Improving a minibinder against a CsbD-like domain-containing protein

The target is a CsbD-like domain-containing protein from Hyphomicrobiales.

Target sequence, possibly a single domain: MDWDRIEQNWDQVKYRVRDQWGKFTFDDLWQISGNREQLERKLKERYGFHEDFAKKQVDDWYEKAQSWPDTKGPARWQGY

Starting binder sequence: PSVEELLKLLSPSVRKAVIKALIKIIKKKKKIGKKKDIEKIIRKAYKKLYKTIKSKKDKEILDDIFVKFAKELLA

Structure prediction before any mutation:
Amino acid sequence: MDWDRIEQNWDQVKYRVRDQWGKFTFDDLWQISGNREQLERKLKERYGFHEDFAKKQVDDWYEKAQSWPDTKGPARWQGY
Amino acid sequence: PSVEELLKLLSPSVRKAVIKALIKIIKKKKKIGKKKDIEKIIRKAYKKLYKTIKSKKDKEILDDIFVKFAKELLA
């Protein structure tokens, strides 16, 4: 799964992001809007992470996201 | 924790304001068919409440409430 599918499904994915990173506010999730760079920036802002560690956090989370049922094939994301 | 359990953690005046806002959102959801329109209403209600809350603890509880409420309402 590429990042475009995260962005396309942000309405649902943002709650999984909040499950992962509880320091994000409700409004932070809207500001991120599925943009990877914005997610990394918010990690630096809320957690004080250095740039490389923020990127690693997103990479690790993205690896897990590929195995979730709601990130499988376009029909599952679009029809459910 | 449930939305109801989280509401109990708020100070009484803040809890009353939040409950009133959530009920308004539920009533509007019955009238509005699109999830994106409902999400905009939820976000607007959140921002209004957030501005009026002084306590950092109550602001954090508000975030938890709105994340869980939106997830459940739009599931």

All structures and binding outcomes here are computed predictions, and nothing has been measured.

1. D63S is predicted to be damaging relative to the starting design, which is the first incumbent, or best design so far. Asp63, in binder helix 4, rests against target Thr25 and hydrogen-bonds to the backbone of target Phe26. With serine, the binder has no reliable placement on the target. The shorter, neutral side chain may offer too little support for this particular interface.

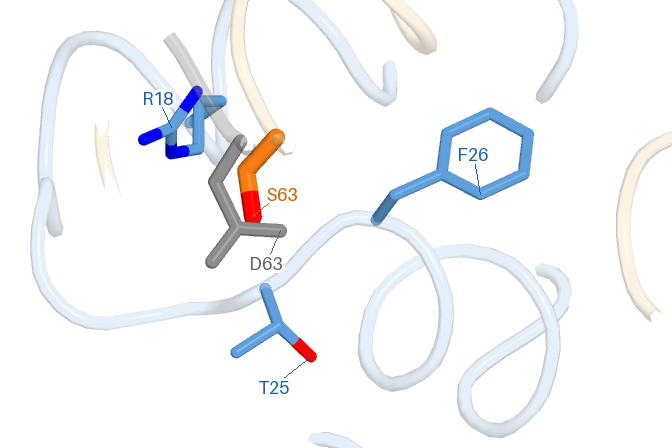
D63S near target Arg18, Thr25 and Phe26, with the old side chain in gray, the new one in orange and target residues in blue. Only one of the repeated predictions is pictured each time, with dashes for its possible hydrogen bonds; the text goes by what most predictions agree on, which may be fewer bonds.

2. The prediction for E39Y/K47L/K71L is that it is harmful. In the incumbent, Glu39 of helix 3 forms a salt bridge with target Lys14, Lys47 grazes target Asp27, and Lys71 of helix 4 lies against target Tyr15 while pairing with target Asp19. The variant cannot be positioned with confidence. Removing charged partners is a plausible cause, although no single change can be blamed.

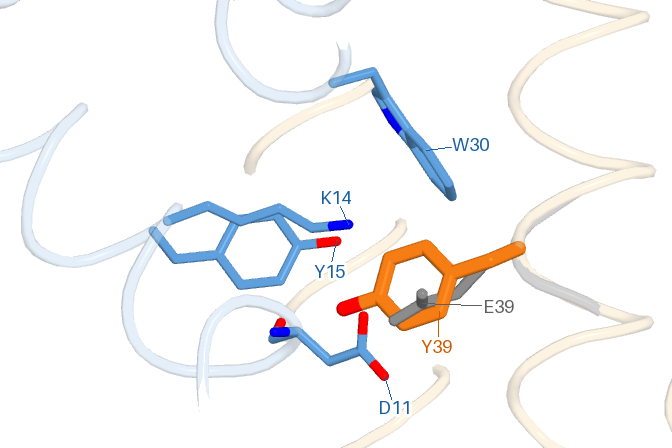
E39Y laid onto the incumbent's pose, beside target Asp11, Lys14, Tyr15 and Trp30.

3. E39L/D64E/V67W is predicted to be damaging. Leucine cannot keep the salt bridge from binder Glu39 to target Lys14, and glutamate lengthens the side chain that pairs with target Arg18. Binder Val67 sits among target Tyr15, Arg18 and Phe26, where tryptophan may be too bulky. No dependable complex emerges to distinguish these possibilities.

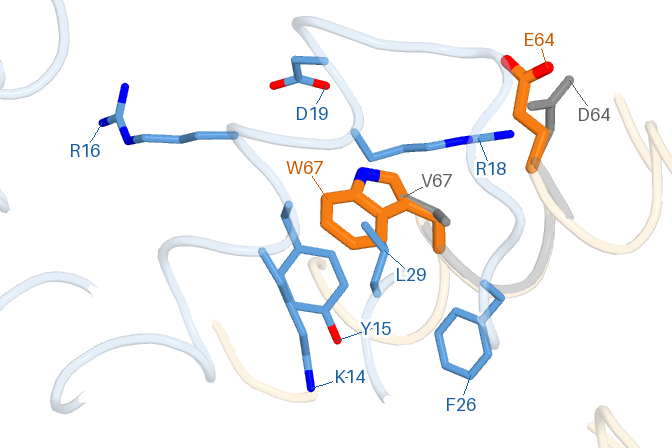
V67W and D64E laid onto the incumbent's pose, with target residues including Tyr15, Arg18 and Phe26.

4. E39K alone is predicted to be harmful. Binder Glu39 touches target Trp30 and faces mixed charges, attracted by target Lys14 but close to the acidic target Asp11. Lysine would reverse both relationships, and the variant's placement is uncertain. In this design, the pairing with Lys14 may be worth more than anything lysine gains.

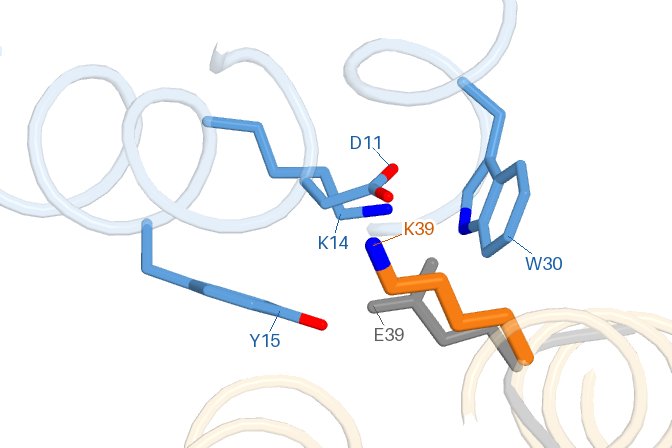
E39K overlaid on the incumbent's pose, near target Asp11, Lys14, Tyr15 and Trp30.

5. A70E is predicted to be strongly advantageous. Ala70, in binder helix 4, offers only a methyl group to target Tyr15 and Phe26. Glutamate keeps contact with Phe26, hydrogen-bonds to Tyr15 and forms a salt bridge with target Lys14. It probably suits the site because its carbon stem can lie against a ring while its carboxylate reaches polar partners. Elsewhere, binder Lys35 gains a salt bridge with target Asp11, binder Lys40 meets target Trp30, and binder Lys71 gains a backbone hydrogen bond to target Tyr15. This variant becomes the incumbent.

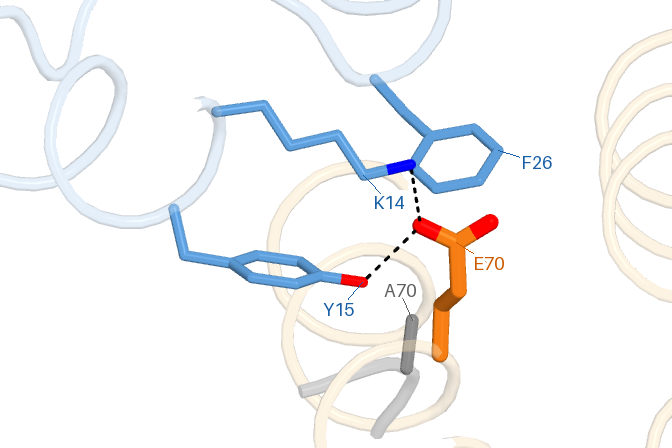
A70E with target Lys14, Tyr15 and Phe26.

6. For E70R, the predicted effect is severely damaging. The binder loses the carboxylate that engages target Lys14 and Tyr15, and no trustworthy arrangement of the complex remains. A long, positive side chain beside Lys14 probably turns attraction into repulsion.

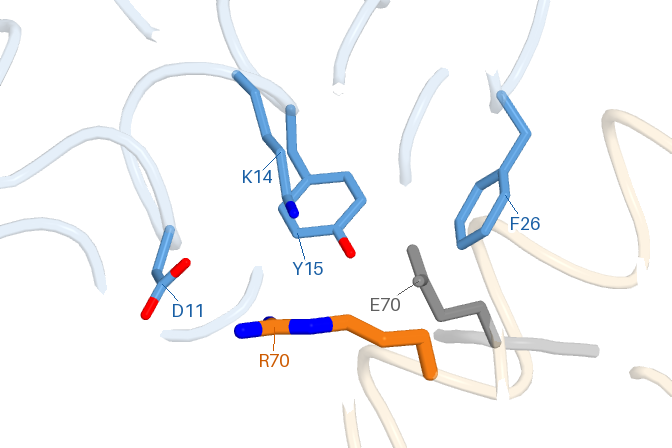
E70R with target Asp11, Lys14, Tyr15 and Phe26.

7. K40I/R43H/V67I is predicted to be helpful. In binder helix 3, Ile40 and His43 both lie against target Trp30, as their predecessors do, and His43 replaces arginine's salt bridge to target Asp27 with a hydrogen bond. In helix 4, Ile67 retains valine's contacts with target Tyr15, Arg18 and Phe26 and also reaches target Leu29. Fuller hydrophobic packing may explain the gain, but the credit cannot be divided. All three changes pass into the new incumbent.

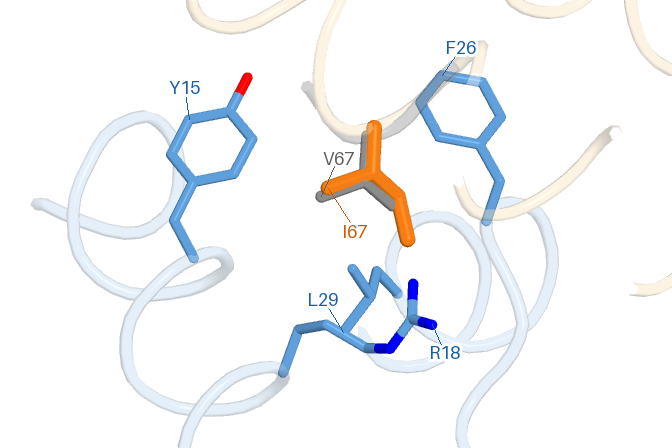
V67I among target Tyr15, Arg18, Phe26 and Leu29.

8. Together, H43R/D63S/E70A are predicted to be very harmful. The variant restores the starting residues at binder positions 43 and 70 and shortens the side chain beside target Thr25, leaving no reliable binding geometry. Losing the bonds from Glu70 to target Lys14 and Tyr15 is a likely contributor, given variant 5, though the other changes may add to the harm.

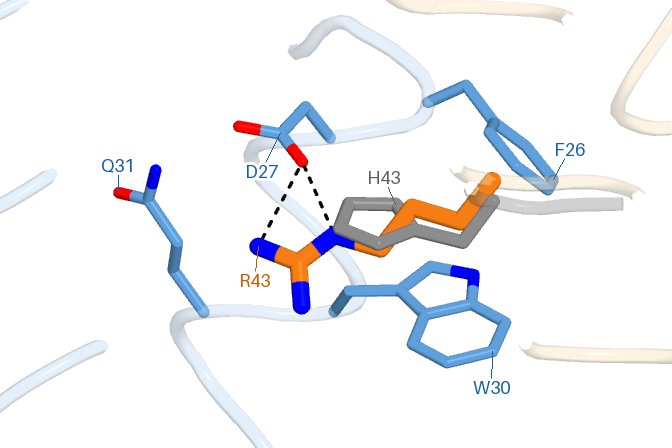
H43R near target Phe26, Asp27, Trp30 and Gln31.

9. D63S/E72D is predicted to be tolerated, with no clear gain, so the incumbent stays. Binder Ser63 preserves the contact with target Thr25 and the hydrogen bond to the Phe26 backbone, although binder Tyr46 loses touch with target Asp27. Position 72 has no steady target contact with either side chain. The contrast with variant 1 suggests that an interface better supported elsewhere can accommodate serine at 63.

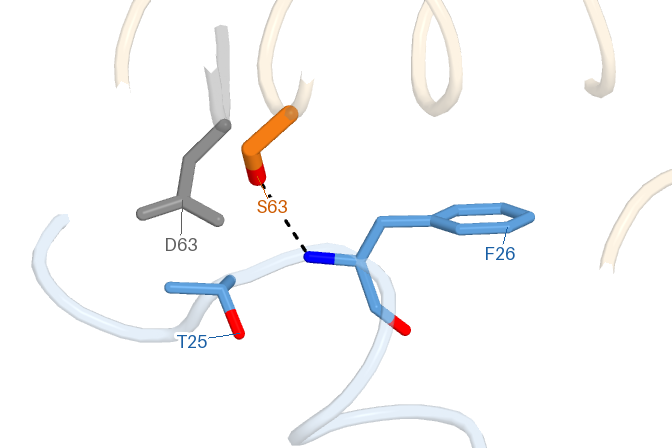
D63S beside target Thr25 and Phe26.

10. E39R/I61T is predicted to be advantageous. In the incumbent, Glu39 now only skims target Asp11, Lys14 and Trp30. Arg39 lies against Asp11 and forms a salt bridge with it, despite the like charge of nearby Lys14, and binder Lys47 gains contact with target Asp27. Binder position 61 has no steady target contact, so arginine is the likelier contributor, though it is not tested alone. Unlike in variant 4, binder Glu70 is present to pair with Lys14, perhaps freeing position 39 to serve Asp11. This variant becomes the incumbent.

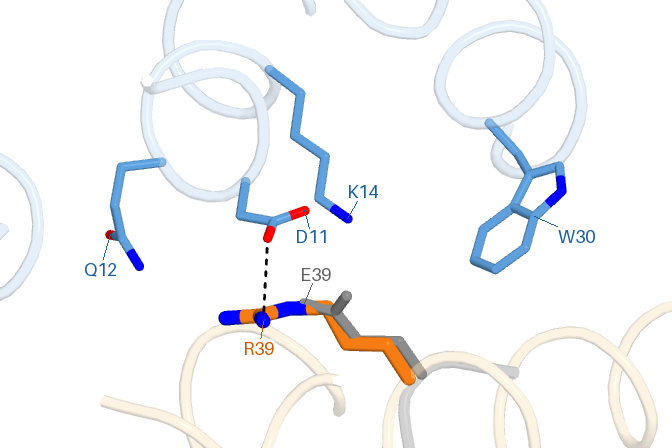
E39R with target Asp11, Gln12, Lys14 and Trp30.

11. K34S is predicted to be harmless, leaving the design about level. Neither lysine nor serine at this binder loop position engages the target consistently. The contact between binder Lys47 and target Asp27 disappears without evident cost, and the incumbent is retained.

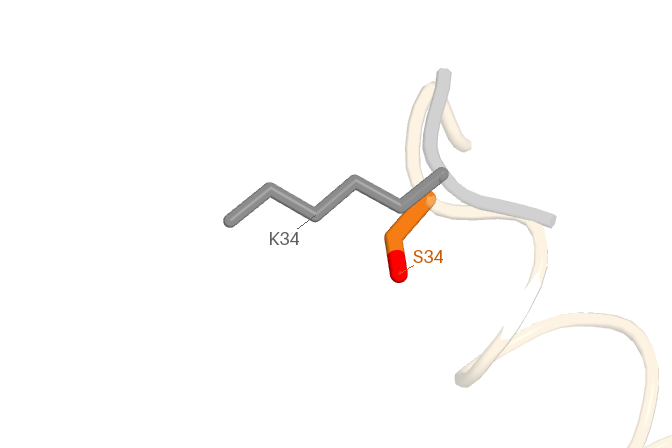
K34S, with no target residue close enough to be drawn.

12. With I42M/K57T, the prediction is a tolerated change that makes no real difference. Methionine in binder helix 3 meets target Phe26 as isoleucine does, suggesting that either hydrophobic shape can cover this part of the ring. Binder position 57, in helix 4, has no lasting target contact before or after. Neither change is kept.

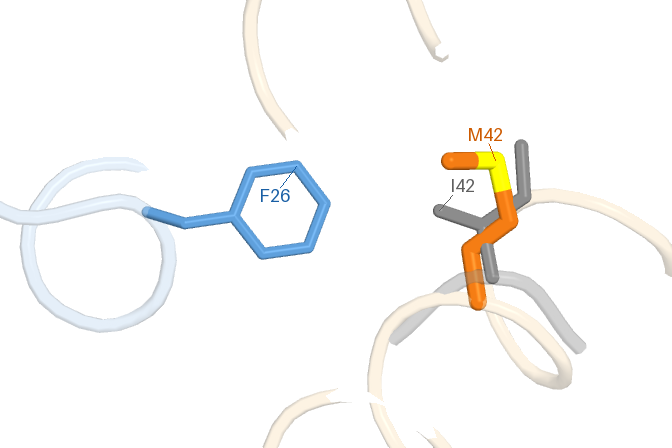
I42M beside target Phe26.

13. D63S/E70A/A75P is predicted to be highly damaging. Binder Ala70 still touches target Phe26, but the salt bridge to target Lys14 and the hydrogen bond to target Tyr15 are gone. Binder Tyr46 and Lys47 also lose their packing against target Asp27. Ser63 maintains aspartate's contacts, and Pro75, at the binder's end, merely brushes target Gln12. Removal of Glu70 is the most plausible cause, although the other changes cannot be cleared.

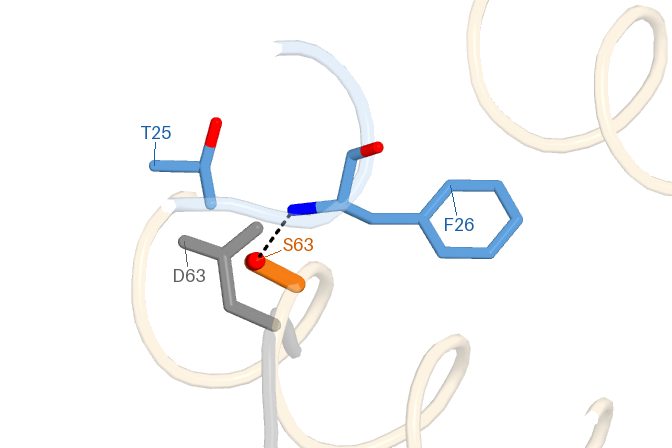
D63S with target Thr25 and Phe26.

14. I41V is predicted to be harmless but brings no benefit. Although it lies in binder helix 3 between residues that touch the target, position 41 makes no steady contact as either isoleucine or valine. That may be why trimming a carbon matters so little. The incumbent stands.

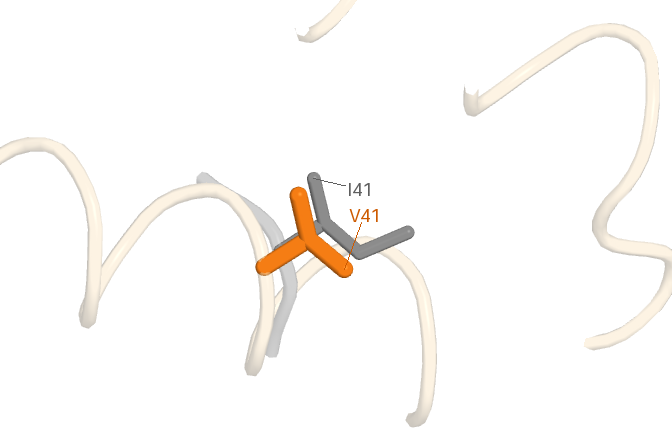
I41V, with no target residue near enough to show.

15. The combination K47L/D64K/K71E is predicted to be very harmful. Binder Leu47 still touches target Asp27 but cannot form lysine's salt bridge. Lys64 hardly reaches target Arg18, which pairs with binder Asp63 instead, and position 71 leaves target Tyr15 for target Asp11 and Gln12. Binder Glu70 loses its hydrogen bond to Tyr15 and approaches the like charge of Asp11, while binder Arg39 no longer rests against Asp11. The altered charges appear to shift the interface as a whole.

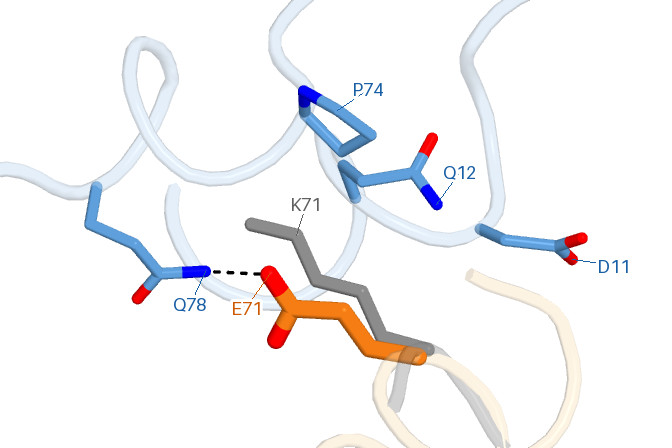
K71E near target Asp11, Gln12, Pro74 and Gln78, with the old binder laid onto the new pose.

16. K44R/T52S is predicted to be tolerated, on a par with the incumbent, and is not carried forward. Both are conservative changes in binder helix 3, at positions without persistent target contact. Binder Lys47 again loses its packing against target Asp27, which suggests that this packing is dispensable.

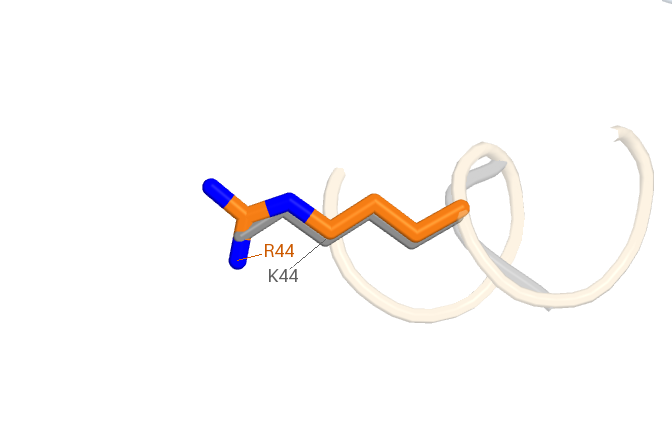
K44R, with no target residue within drawing range.

17. For E4S/R39Q/D63S, the predicted outcome is harmful. Binder Gln39 hydrogen-bonds to target Asp11 in place of arginine's salt bridge and packing, and binder Lys47 slips from target Asp27. Position 4, in binder helix 1, has no steady target contact, and Ser63 keeps the existing ones. The lost charge pairing at 39 is a reasonable explanation, though it is not isolated here.

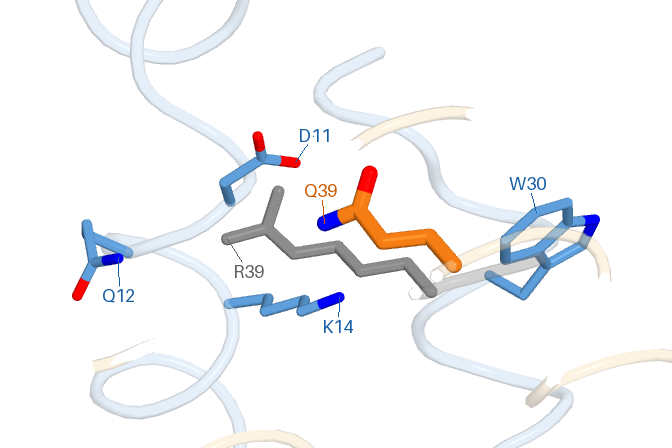
R39Q with target Asp11, Gln12, Lys14 and Trp30.

18. H43R/E70Y is predicted to be severely damaging. The incumbent's His43 engages target Asp27 and Trp30, and its Glu70 engages target Lys14, Tyr15 and Phe26, whereas the variant has no convincing placement. Arginine at 43 is compatible with earlier complexes, so suspicion falls mainly on tyrosine, which is bulky and has no negative charge to offer Lys14.

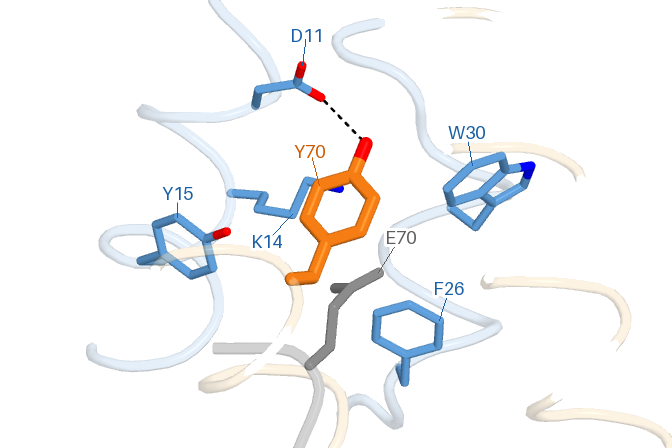
E70Y among target Asp11, Lys14, Tyr15, Phe26 and Trp30.

19. R39K/I42R/E70A is predicted to be highly harmful. It alters the binder's partner for target Asp11, puts a charge where Ile42 covers target Phe26, and removes the carboxylate paired with target Lys14. Any of these could contribute, and the modelled complex is too uncertain to separate them.

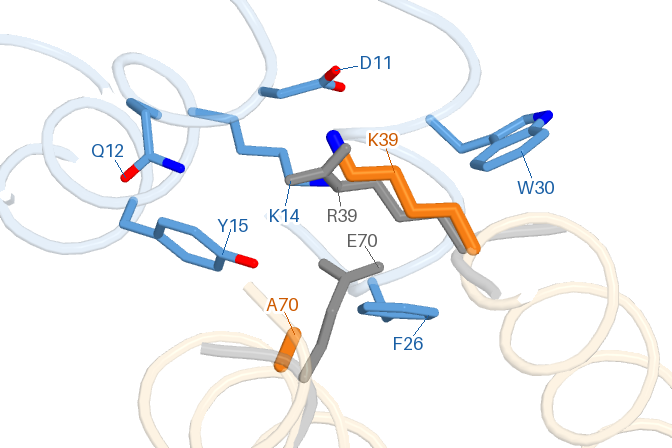
R39K and E70A laid onto the incumbent's pose, with target residues including Asp11, Lys14, Tyr15 and Phe26.

The best design overall is variant 10, which carries E39R/K40I/R43H/I61T/V67I/A70E. Its interface is modelled with confidence, and it is predicted to be a large improvement on the start.

Final binder sequence: PSVEELLKLLSPSVRKAVIKALIKIIKKKKKIGKKKDIRIIIHKAYKKLYKTIKSKKDKETLDDIFIKFEKELLA

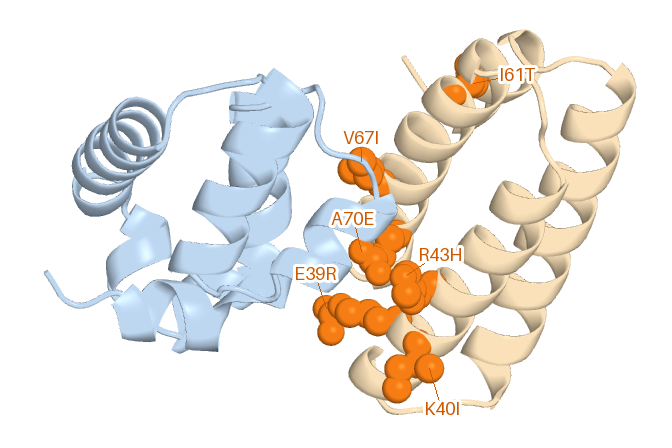
The whole final complex, with the target in pale blue, the binder in pale orange and side chains that differ from the start as orange spheres.

The predictions favor a binder whose helices 3 and 4 cover the target's aromatic residues and meet the surrounding charges with opposite ones. The clearest preference is for glutamate at binder position 70, where it engages target Lys14, Tyr15 and Phe26 together. Every variant that replaces it fares far worse. Target Phe26 is also covered by binder Ile42, Tyr46, Phe66 and Ile67. Methionine is tolerated at 42, isoleucine at 67 extends the contact to target Leu29, and positions 46 and 66 are untested. Binder Ile40 and His43 cover target Trp30.

Around this patch, the favored design has Arg39 facing target Asp11, Asp64 facing target Arg18, His43 and Lys47 facing target Asp27, and Lys71 along target Tyr15. Binder position 63 suits a small hydrogen-bond acceptor for the target's Phe26 backbone, with aspartate safer than serine.

The predictions argue against alanine or arginine at binder position 70. Less directly, since these changes come in combinations, they also disfavor tyrosine at 70, tryptophan at 67, arginine at 42 and reversed charges at 64 and 71. Conservative changes away from the interface offer little. Positions 39 and 63 appear to depend on the rest of the interface, so a positive charge at 39 or serine at 63 is best considered with Glu70 already in place.